The target was an FxLYD domain-containing protein from Enterobacteriaceae, possibly a single domain of it. The site was a stretch of beta strands and adjoining loops, and the binder was an antibody Fv.

Target sequence: MNLKNIILSTVLSIASCHALAVGNSQIALSNLHVENTPSGTKAIVGYAENKSNSVVKNAYVKFNLLKDGVVIGQTIDTASNLEPGQKWKIQAFINTFNGSPDSFKVTEVKVVN

Starting Fv: VH: QVQLQQSGPRLVRPSQTLSLTCAISGDSITNDAYGWSWIRQSPSRGLEWLGRTEIYEGVRNYYAVSVKSRITVNPDTSRNQFTLQLNSVTPEDTALYYCARGLDGSGSASKIAYWGQGTLVTVSS VL: QSALTQPASVSGSPGQSITISCTGTSSDIGLLDFVSWYQQHPDKAPKVLLYDVSKRPSGVSSRFSGSKSGNTASLTISGLQAEDQADYHCSSLALLLTVVFGGGTKLTVL

Predicted structure:
């Protein structure tokens, strides 16, 4: 399945299907999309997996938040002490000073040991 | 509009616990888009973020390394408030204490837009 | 003391531009691009001027701009005005999702 087919199945996910294009070979991202939180705010959710043979002491995923193609903010999620093969559930909250974003893009996936 | 109203003692003796409360109106402590922080300001150290609490699939707390061994920040969902407890205080903990709500999509409090009125706490014998 | 280092004071004349630096470690400021700048007038709580290094909230003058290179962020105030006389604070989201502040910079407009 290519990224464009994933985008076509979710209205807000067209930009989100680029999640695996910005990468770190040690961290695999999957199922990135926007959900409403229980309080009615929005977050980018999905999964990140340690694909390496070592403990990942710290990792982060950074996102640009866009409105009509313009970056209006950023968000992030992090995890610590991921054993080989462990996943973390990404939850990156969407709130900006400058309006409501209509899409997001992964800008960085990094391991910091 | 969110408003943050602080309460607590203004004089604390060395070795005791400093306890402050921040009451929230116009928003809910359970709003999972925000972190709820304690920050202090002193002439010698400037602004110093102490910690925050946030509620999303449970309580998550983050504390500054400098106070991590002595600090607790607790949300109280029934009273819509959050508290600071700082144990084993010394005169160096004398400061103007603020509670604050961040305005940030990441759940961090790095973008602090709403501040309480401030409480000057003196630690002395 | 402060995790981020700022100059203690800077000064400028009306109409000039000034720059305030903010430097820390890679884990405190270098790795993430979540730097904010605050203006604080006497007896007032700080007011956010910039977030995410260079973004301005609605209502903040375009005379305020920001940048970051490596472990150093900068606030530039162009077209300096008397009301810009205030304390300026930088902050950053650190790697463990804690927040660190600079020591503050007093700006005098002469």
């Amino acid at each position: 399945m290519n990224l464009k087919n994933i985008i076509l199945s979710t209205v807000l996910s067209i930009a989100s299907c680029h999640a695996l294009a910005v990468g770190n070979s040690q961290i695999a991202l999957s199922n990135l999309h926007v959900e409403n939180t229980p309080s009615g705010t929005k977050a980018i959710v999905g999964y990140a997996e340690n694909k390496s043979n070592s403990v990942v002491k710290n990792a982060y995923v950074k996102f640009n938040l866009l409105k009509d193609g313009v970056v209006i903010g950023q968000t992030i999620d992090t995890a610590s002490n991921l054993e080989p093969g462990q996943k973390w559930k990404i939850q990156a909250f969407i709130n900006t000073f400058n309006g409501s974003p209509d899409s997001f893009k992964v800008t960085e996936v990094k391991v910091v040991n | 509009q969110v408003q943050l109203q602080q309460s607590g003692p203004r004089l604390v003796r060395p070795s005791q616990t400093l306890s402050l409360t921040c009451a929230i109106s116009g928003d809910s402590i359970t709003n999972d888009a925000y972190g709820w922080s304690w920050i202090r300001q002193s002439p010698s150290r400037g602004l110093e973020w102490l910690g925050r609490t946030e509620i999303y699939e449970g309580v998550r707390n983050y504390y500054a390394v400098s106070v991590k061994s002595r600090i607790t920040v607790n949300p109280d969902t029934s009273r819509n408030q959050f508290t600071l407890q700082l144990n084993s205080v010394t005169p160096e903990d004398t400061a103007l204490y603020y509670c604050a709500r961040g305005l940030d999509g990441s759940g961090s409090a790095s973008k602090i837009a709403y501040w309480g009125q401030g409480t000057l706490v003196t630690v002395s014998s | 003391q402060s995790a981020l280092t700022q100059p203690a004071s800077v000064s400028g004349s009306p109409g000039q531009s000034i720059t305030i630096s903010c430097t820390g470690t890679s884990s405190d400021i270098g790795l993430l691009d979540f730097v904010s700048w605050y203006q604080q007038h006497p007896d007032k709580a700080p007011k956010v001027l910039l977030y995410d290094v260079s973004k301005r909230p609605s209502g903040v003058s375009s005379r305020f701009s920001g940048s970051k290179s490596g472990n150093t962020a900068s606030l530039t105030i162009s077209g300096l005005q008397a009301e810009d006389q205030a304390d300026y604070h930088c902050s950053s989201l650190a790697l463990l999702l804690t927040v660190v502040f600079g020591g503050g910079t007093k700006l005098t407009v002469l």

All structures and binding outcomes here were computed, and none came from an assay. The prefixes H: and L: mark the antibody's heavy and light chains, each numbered sequentially, and unprefixed residues belong to the target. Each variant was built on the working design, the best so far, and compared with it.

The first variant, H:p.Asp104Asn/L:p.Asp33Gln, made predicted binding far stronger. In CDR-H3, H:Asp104 had only grazed Asn95, whereas the neutral asparagine hydrogen-bonded to it and lay against Phe93. In CDR-L1, glutamine gave up a salt bridge to Lys62. Shedding a charge beside an aromatic ring may have helped, but the pose also shifted, and neither mutation was tested alone. The pair entered the working design.

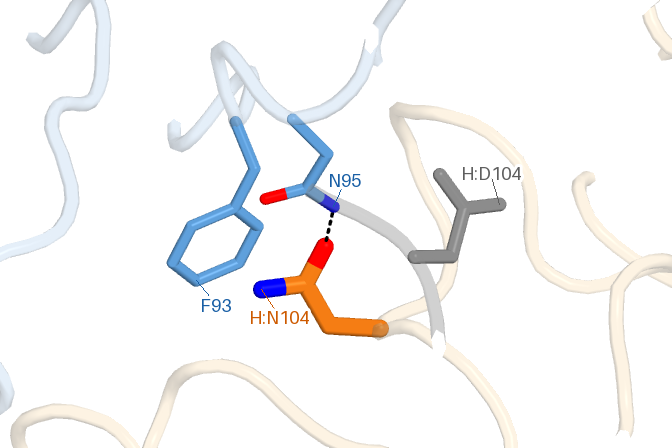
H:p.Asp104Asn near Phe93 and Asn95, with the old binder laid onto the new pose, the old side chain gray, the new one orange and target residues blue. These views use one predicted model apiece and draw its polar contacts as dashes; the description keeps to bonds found in a majority of the models.

With L:p.Leu32Gly, predicted affinity fell sharply. This CDR-L1 leucine had rested against Lys62 and Ile76, and without it the antibody could not be placed reliably. Glycine probably removed a hydrophobic support and loosened the loop.

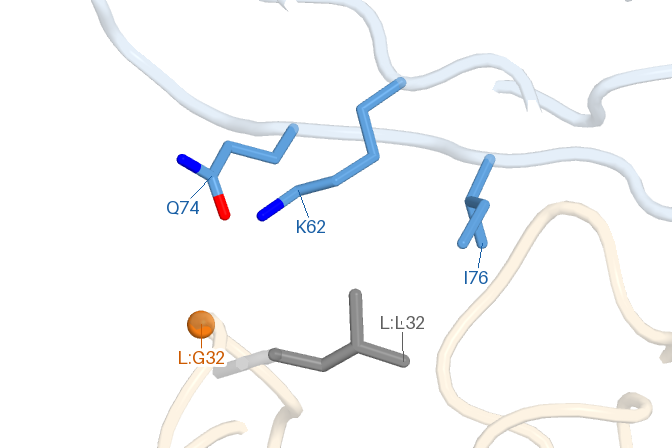
L:p.Leu32Gly near Lys62, Gln74 and Ile76, with the variant laid onto the earlier design's pose.

H:p.Glu54Tyr/L:p.Gln33Asp raised predicted affinity. The CDR-H2 glutamate had scarcely reached Phe93, while tyrosine packed against it, a plausible match of two aromatic rings. The light-chain mutation restored the original aspartate and its salt bridge to Lys62. Either could have contributed, and both were carried forward.

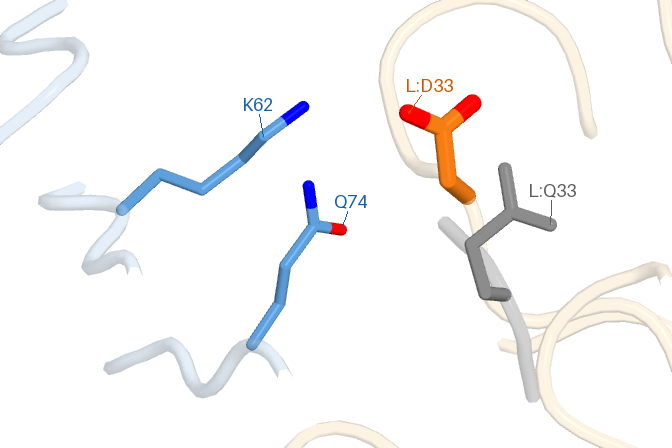
L:p.Gln33Asp beside Lys62 and Gln74.

H:p.Ala33Lys/H:p.Tyr56His gave weaker predicted binding. In CDR-H1, lysine kept alanine's backbone hydrogen bond to Thr41 but lost the close packing there. In CDR-H2, histidine still met Thr37, Gln91 and Phe93 and added a hydrogen bond to Gln91, yet no longer covered Pro38. The lost packing may have outweighed the new bond.

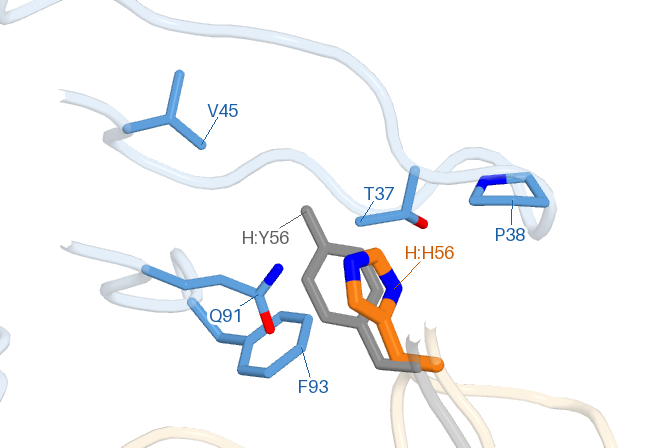
H:p.Tyr56His among Thr37, Pro38, Gln91 and Phe93.

L:p.Lys55Gln left predicted affinity about the same and was not kept. The CDR-L2 lysine had hydrogen-bonded to the backbone of Ile72, while glutamine found no lasting partner, suggesting that this bond contributed little.

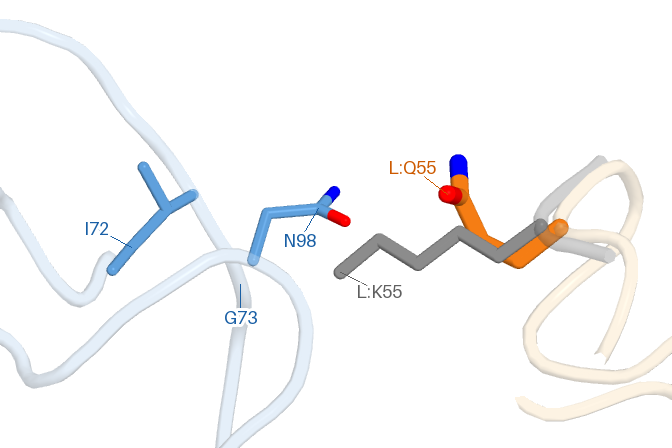
L:p.Lys55Gln near Ile72, Gly73 and Asn98.

After H:p.Asp32Gly/H:p.Ser106Arg, predicted binding was far weaker. H:Asp32 had tied CDR-H1 to Thr37, Ser39 and Thr41 through hydrogen bonds, and glycine made only glancing contact. In CDR-H3, arginine leaned on Phe93 where serine had bonded to its backbone. H:Thr30 and H:Ala33 lost backbone bonds too, so a wider network seemed to have come apart.

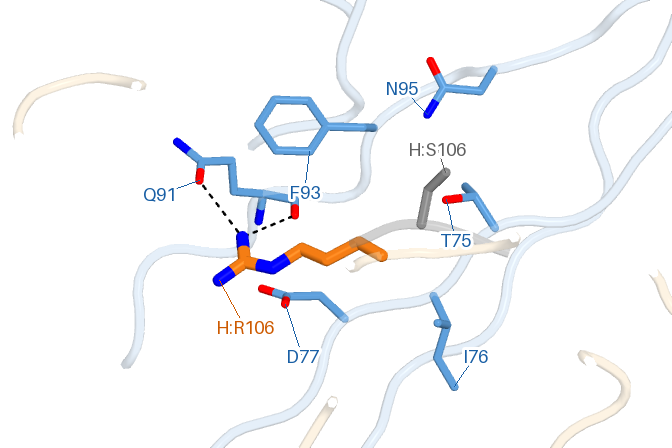
H:p.Ser106Arg with Ile76, Asp77, Phe93 and Asn95.

On its own, H:p.Asp32His caused a steep fall in predicted affinity. Histidine bonded to Thr37 and Ser39 and touched Pro38 and Phe93, but the bond to Thr41 disappeared, as did the backbone bonds from H:Thr30 and H:Ala33. A compact carboxylate apparently fitted this cluster of hydroxyl groups better than a bulkier ring.

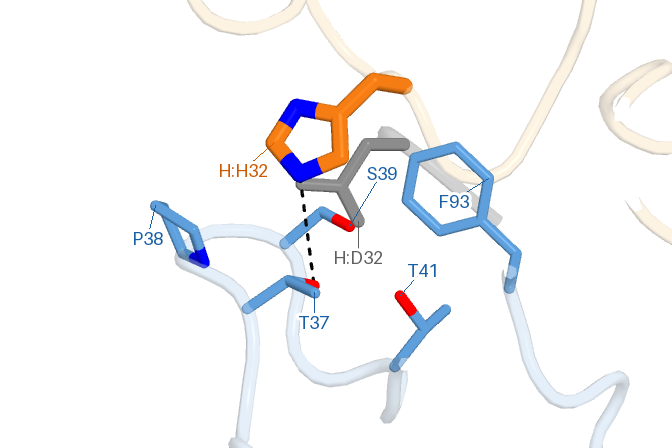
H:p.Asp32His among Thr37, Pro38, Ser39, Thr41 and Phe93.

L:p.Leu32Phe strengthened predicted binding. In the working design, leucine had contacted just Ile76, whereas phenylalanine spread across Tyr60, Lys62, Ile76 and Thr78. The neighbouring salt bridge from L:Asp33 to Lys62 was lost, but the broader packing probably more than paid for it. The phenylalanine joined the working design.

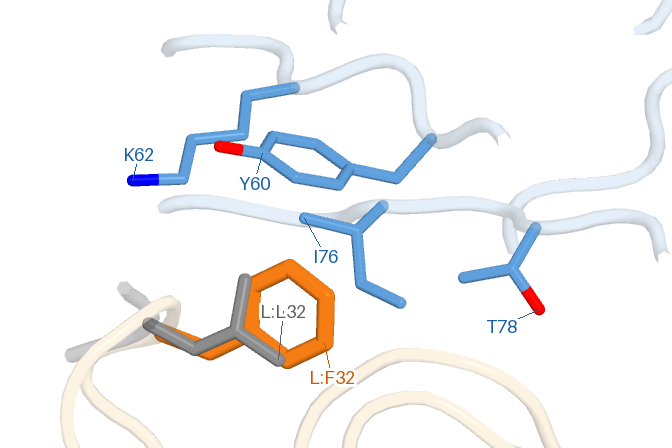
L:p.Leu32Phe with Tyr60, Lys62, Ile76 and Thr78.

With H:p.Asn31Phe/L:p.Leu96Asp, predicted binding was essentially unchanged. The CDR-H1 phenylalanine settled against Ser39, which asparagine had only brushed. In CDR-L3, aspartate lost leucine's faint contacts with Asn58 and Ser80. Both positions looked peripheral, though opposing effects could have cancelled, and neither mutation was retained.

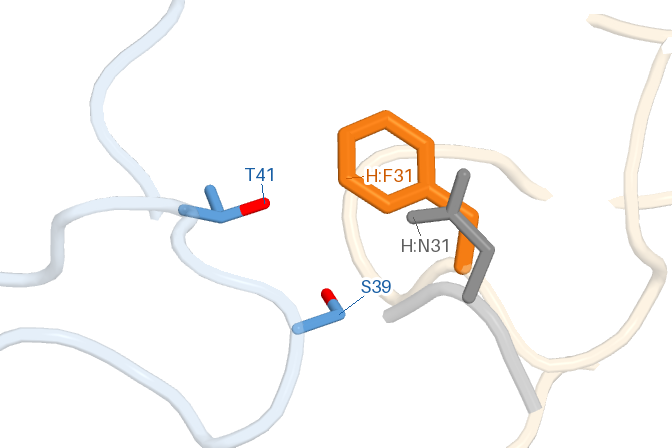
H:p.Asn31Phe beside Ser39 and Thr41.

H:p.Asp32Leu/L:p.Leu97Ser lowered predicted affinity. The new heavy-chain leucine kept the backbone bond to Ser39 and touched Thr37 and Phe93, but its side chain could not accept hydrogen bonds. In CDR-L3, serine exchanged packing against Thr78 for a hydrogen bond to it. Losing aspartate was the likelier cause, given the histidine result, although the pair left that unproven.

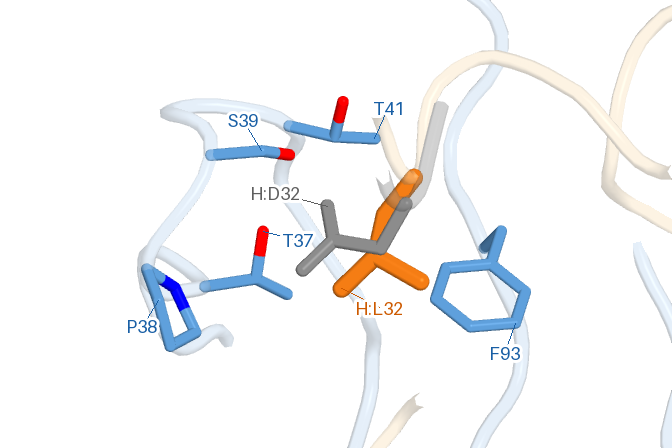
H:p.Asp32Leu among Thr37, Ser39, Thr41 and Phe93.

For L:p.Leu97Trp, predicted binding was weaker. Tryptophan preserved leucine's contact with Thr78, added a hydrogen bond to it and reached Asp77. These extra contacts did not explain the decline.

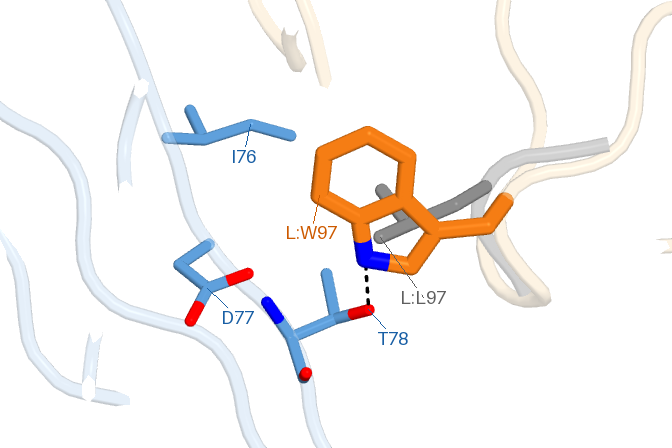
L:p.Leu97Trp near Ile76, Asp77 and Thr78.

H:p.Glu57Arg/L:p.Leu97Arg held predicted affinity roughly level. In CDR-H2, arginine traded a salt bridge with Lys89 for one with Glu35, while sitting near the lysine's positive charge. The light-chain arginine stayed against Thr78, bonded to it and paired with Asp77. Attraction and repulsion may have balanced, and the working design stayed as it was.

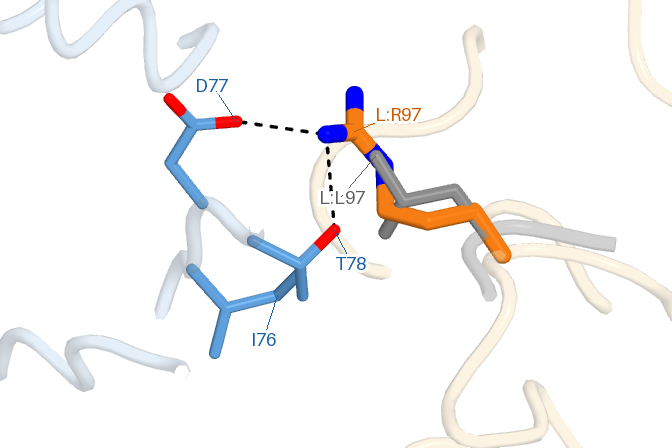
L:p.Leu97Arg alongside Ile76, Asp77 and Thr78.

With H:p.Tyr54Asn/H:p.Asn104Arg, predicted affinity fell. Both outgoing residues had lain against Phe93. Arginine still did, but the short asparagine at H:54 made no stable contact, and several CDR-H1 backbone bonds vanished. Removing the aromatic partner of Phe93 was a plausible cost, though inseparable here from the effect of arginine.

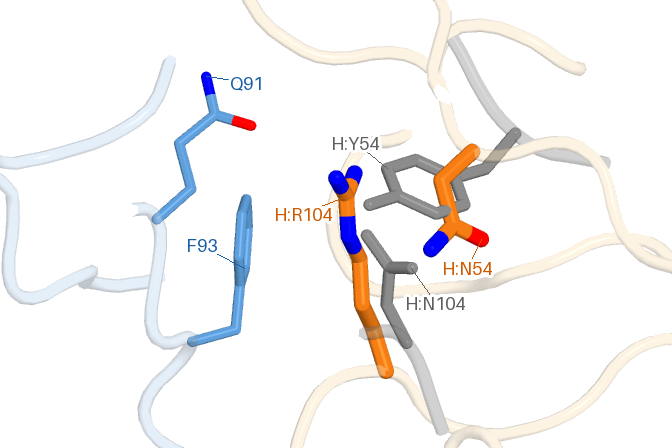
H:p.Tyr54Asn/H:p.Asn104Arg near Gln91 and Phe93.

L:p.Tyr51Asn/L:p.Leu96Tyr weakened predicted binding. The framework tyrosine at L:51 had packed against Phe97, which asparagine hardly reached. The new CDR-L3 tyrosine turned a marginal contact with Asn58 into packing and a hydrogen bond. That gain seemingly failed to offset the lost aromatic contact and a lost bond from H:Ser106 to the Phe93 backbone.

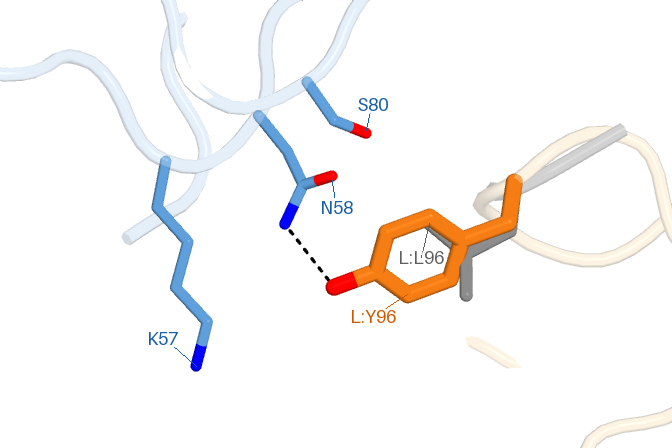
L:p.Leu96Tyr with Lys57, Asn58 and Ser80.

L:p.Leu95Trp brought predicted affinity down. This CDR-L3 leucine had sat against Asn58 and Val112 while its backbone bonded to Thr78. Tryptophan added Ala59 and Tyr60 to the packing but lost that bond, perhaps because its bulk displaced the loop.

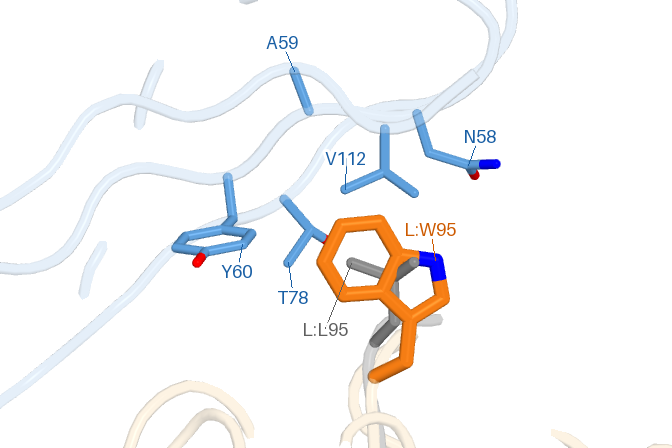
L:p.Leu95Trp among Asn58, Ala59, Tyr60, Thr78 and Val112.

With H:p.Asp32Leu/H:p.Tyr56Met, predicted binding came out weaker. Leucine again forfeited aspartate's side-chain hydrogen bonds. Methionine kept tyrosine's contacts with Gln91 and Phe93 but let go of Thr37 and Pro38. Both mutations thinned the interface around Thr37, so either could have been responsible.

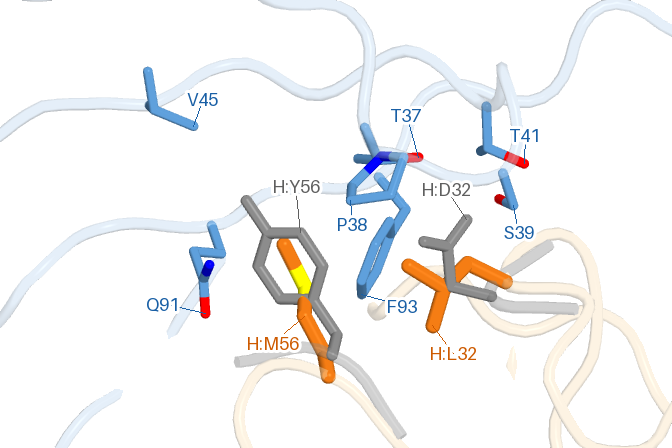
H:p.Asp32Leu/H:p.Tyr56Met with Thr37, Pro38, Ser39, Thr41, Gln91 and Phe93.

The best design overall was the one produced by L:p.Leu32Phe. It differed from the start by H:p.Glu54Tyr/H:p.Asp104Asn/L:p.Leu32Phe, with L:Asp33 restored along the way. Its interface was modelled with confidence, and its predicted binding was far stronger than that of the starting Fv.

Final Fv: VH: QVQLQQSGPRLVRPSQTLSLTCAISGDSITNDAYGWSWIRQSPSRGLEWLGRTYIYEGVRNYYAVSVKSRITVNPDTSRNQFTLQLNSVTPEDTALYYCARGLNGSGSASKIAYWGQGTLVTVSS VL: QSALTQPASVSGSPGQSITISCTGTSSDIGLFDFVSWYQQHPDKAPKVLLYDVSKRPSGVSSRFSGSKSGNTASLTISGLQAEDQADYHCSSLALLLTVVFGGGTKLTVL

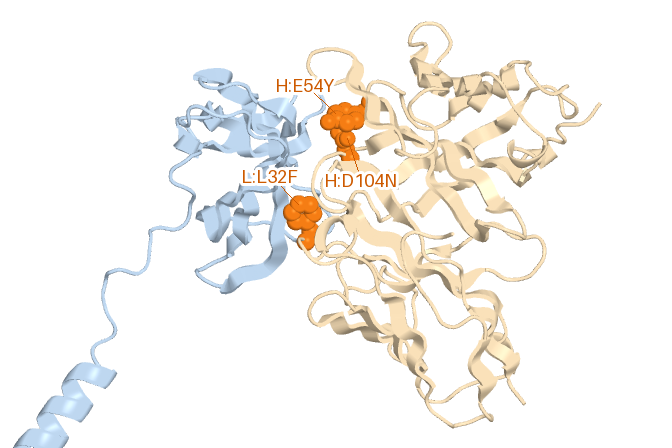
The whole final complex, with the target pale blue, the binder pale orange and side chains that differ from the start as orange spheres.

On the heavy chain, the predictions favored aspartate at H:32, facing the hydroxyls of Thr37, Ser39 and Thr41. Every variant that replaced it fared worse. Around Phe93 they favored uncharged partners, namely H:Tyr54, H:Tyr56 and H:Asn104, with H:Ser106 bonding to the target backbone, although these positions were only ever changed alongside another mutation.

On the light chain, the clearest predicted preference was for phenylalanine at L:32, covering the patch around Tyr60 and Ile76. Leucine did better than tryptophan at both L:95 and L:97, and a paired variant tentatively supported keeping L:Tyr51 against Phe97. The changes to avoid were glycine at L:32, disruption of the H:Asp32 network and tryptophan at those two CDR-L3 positions, where touching more of the target still gave weaker predicted binding.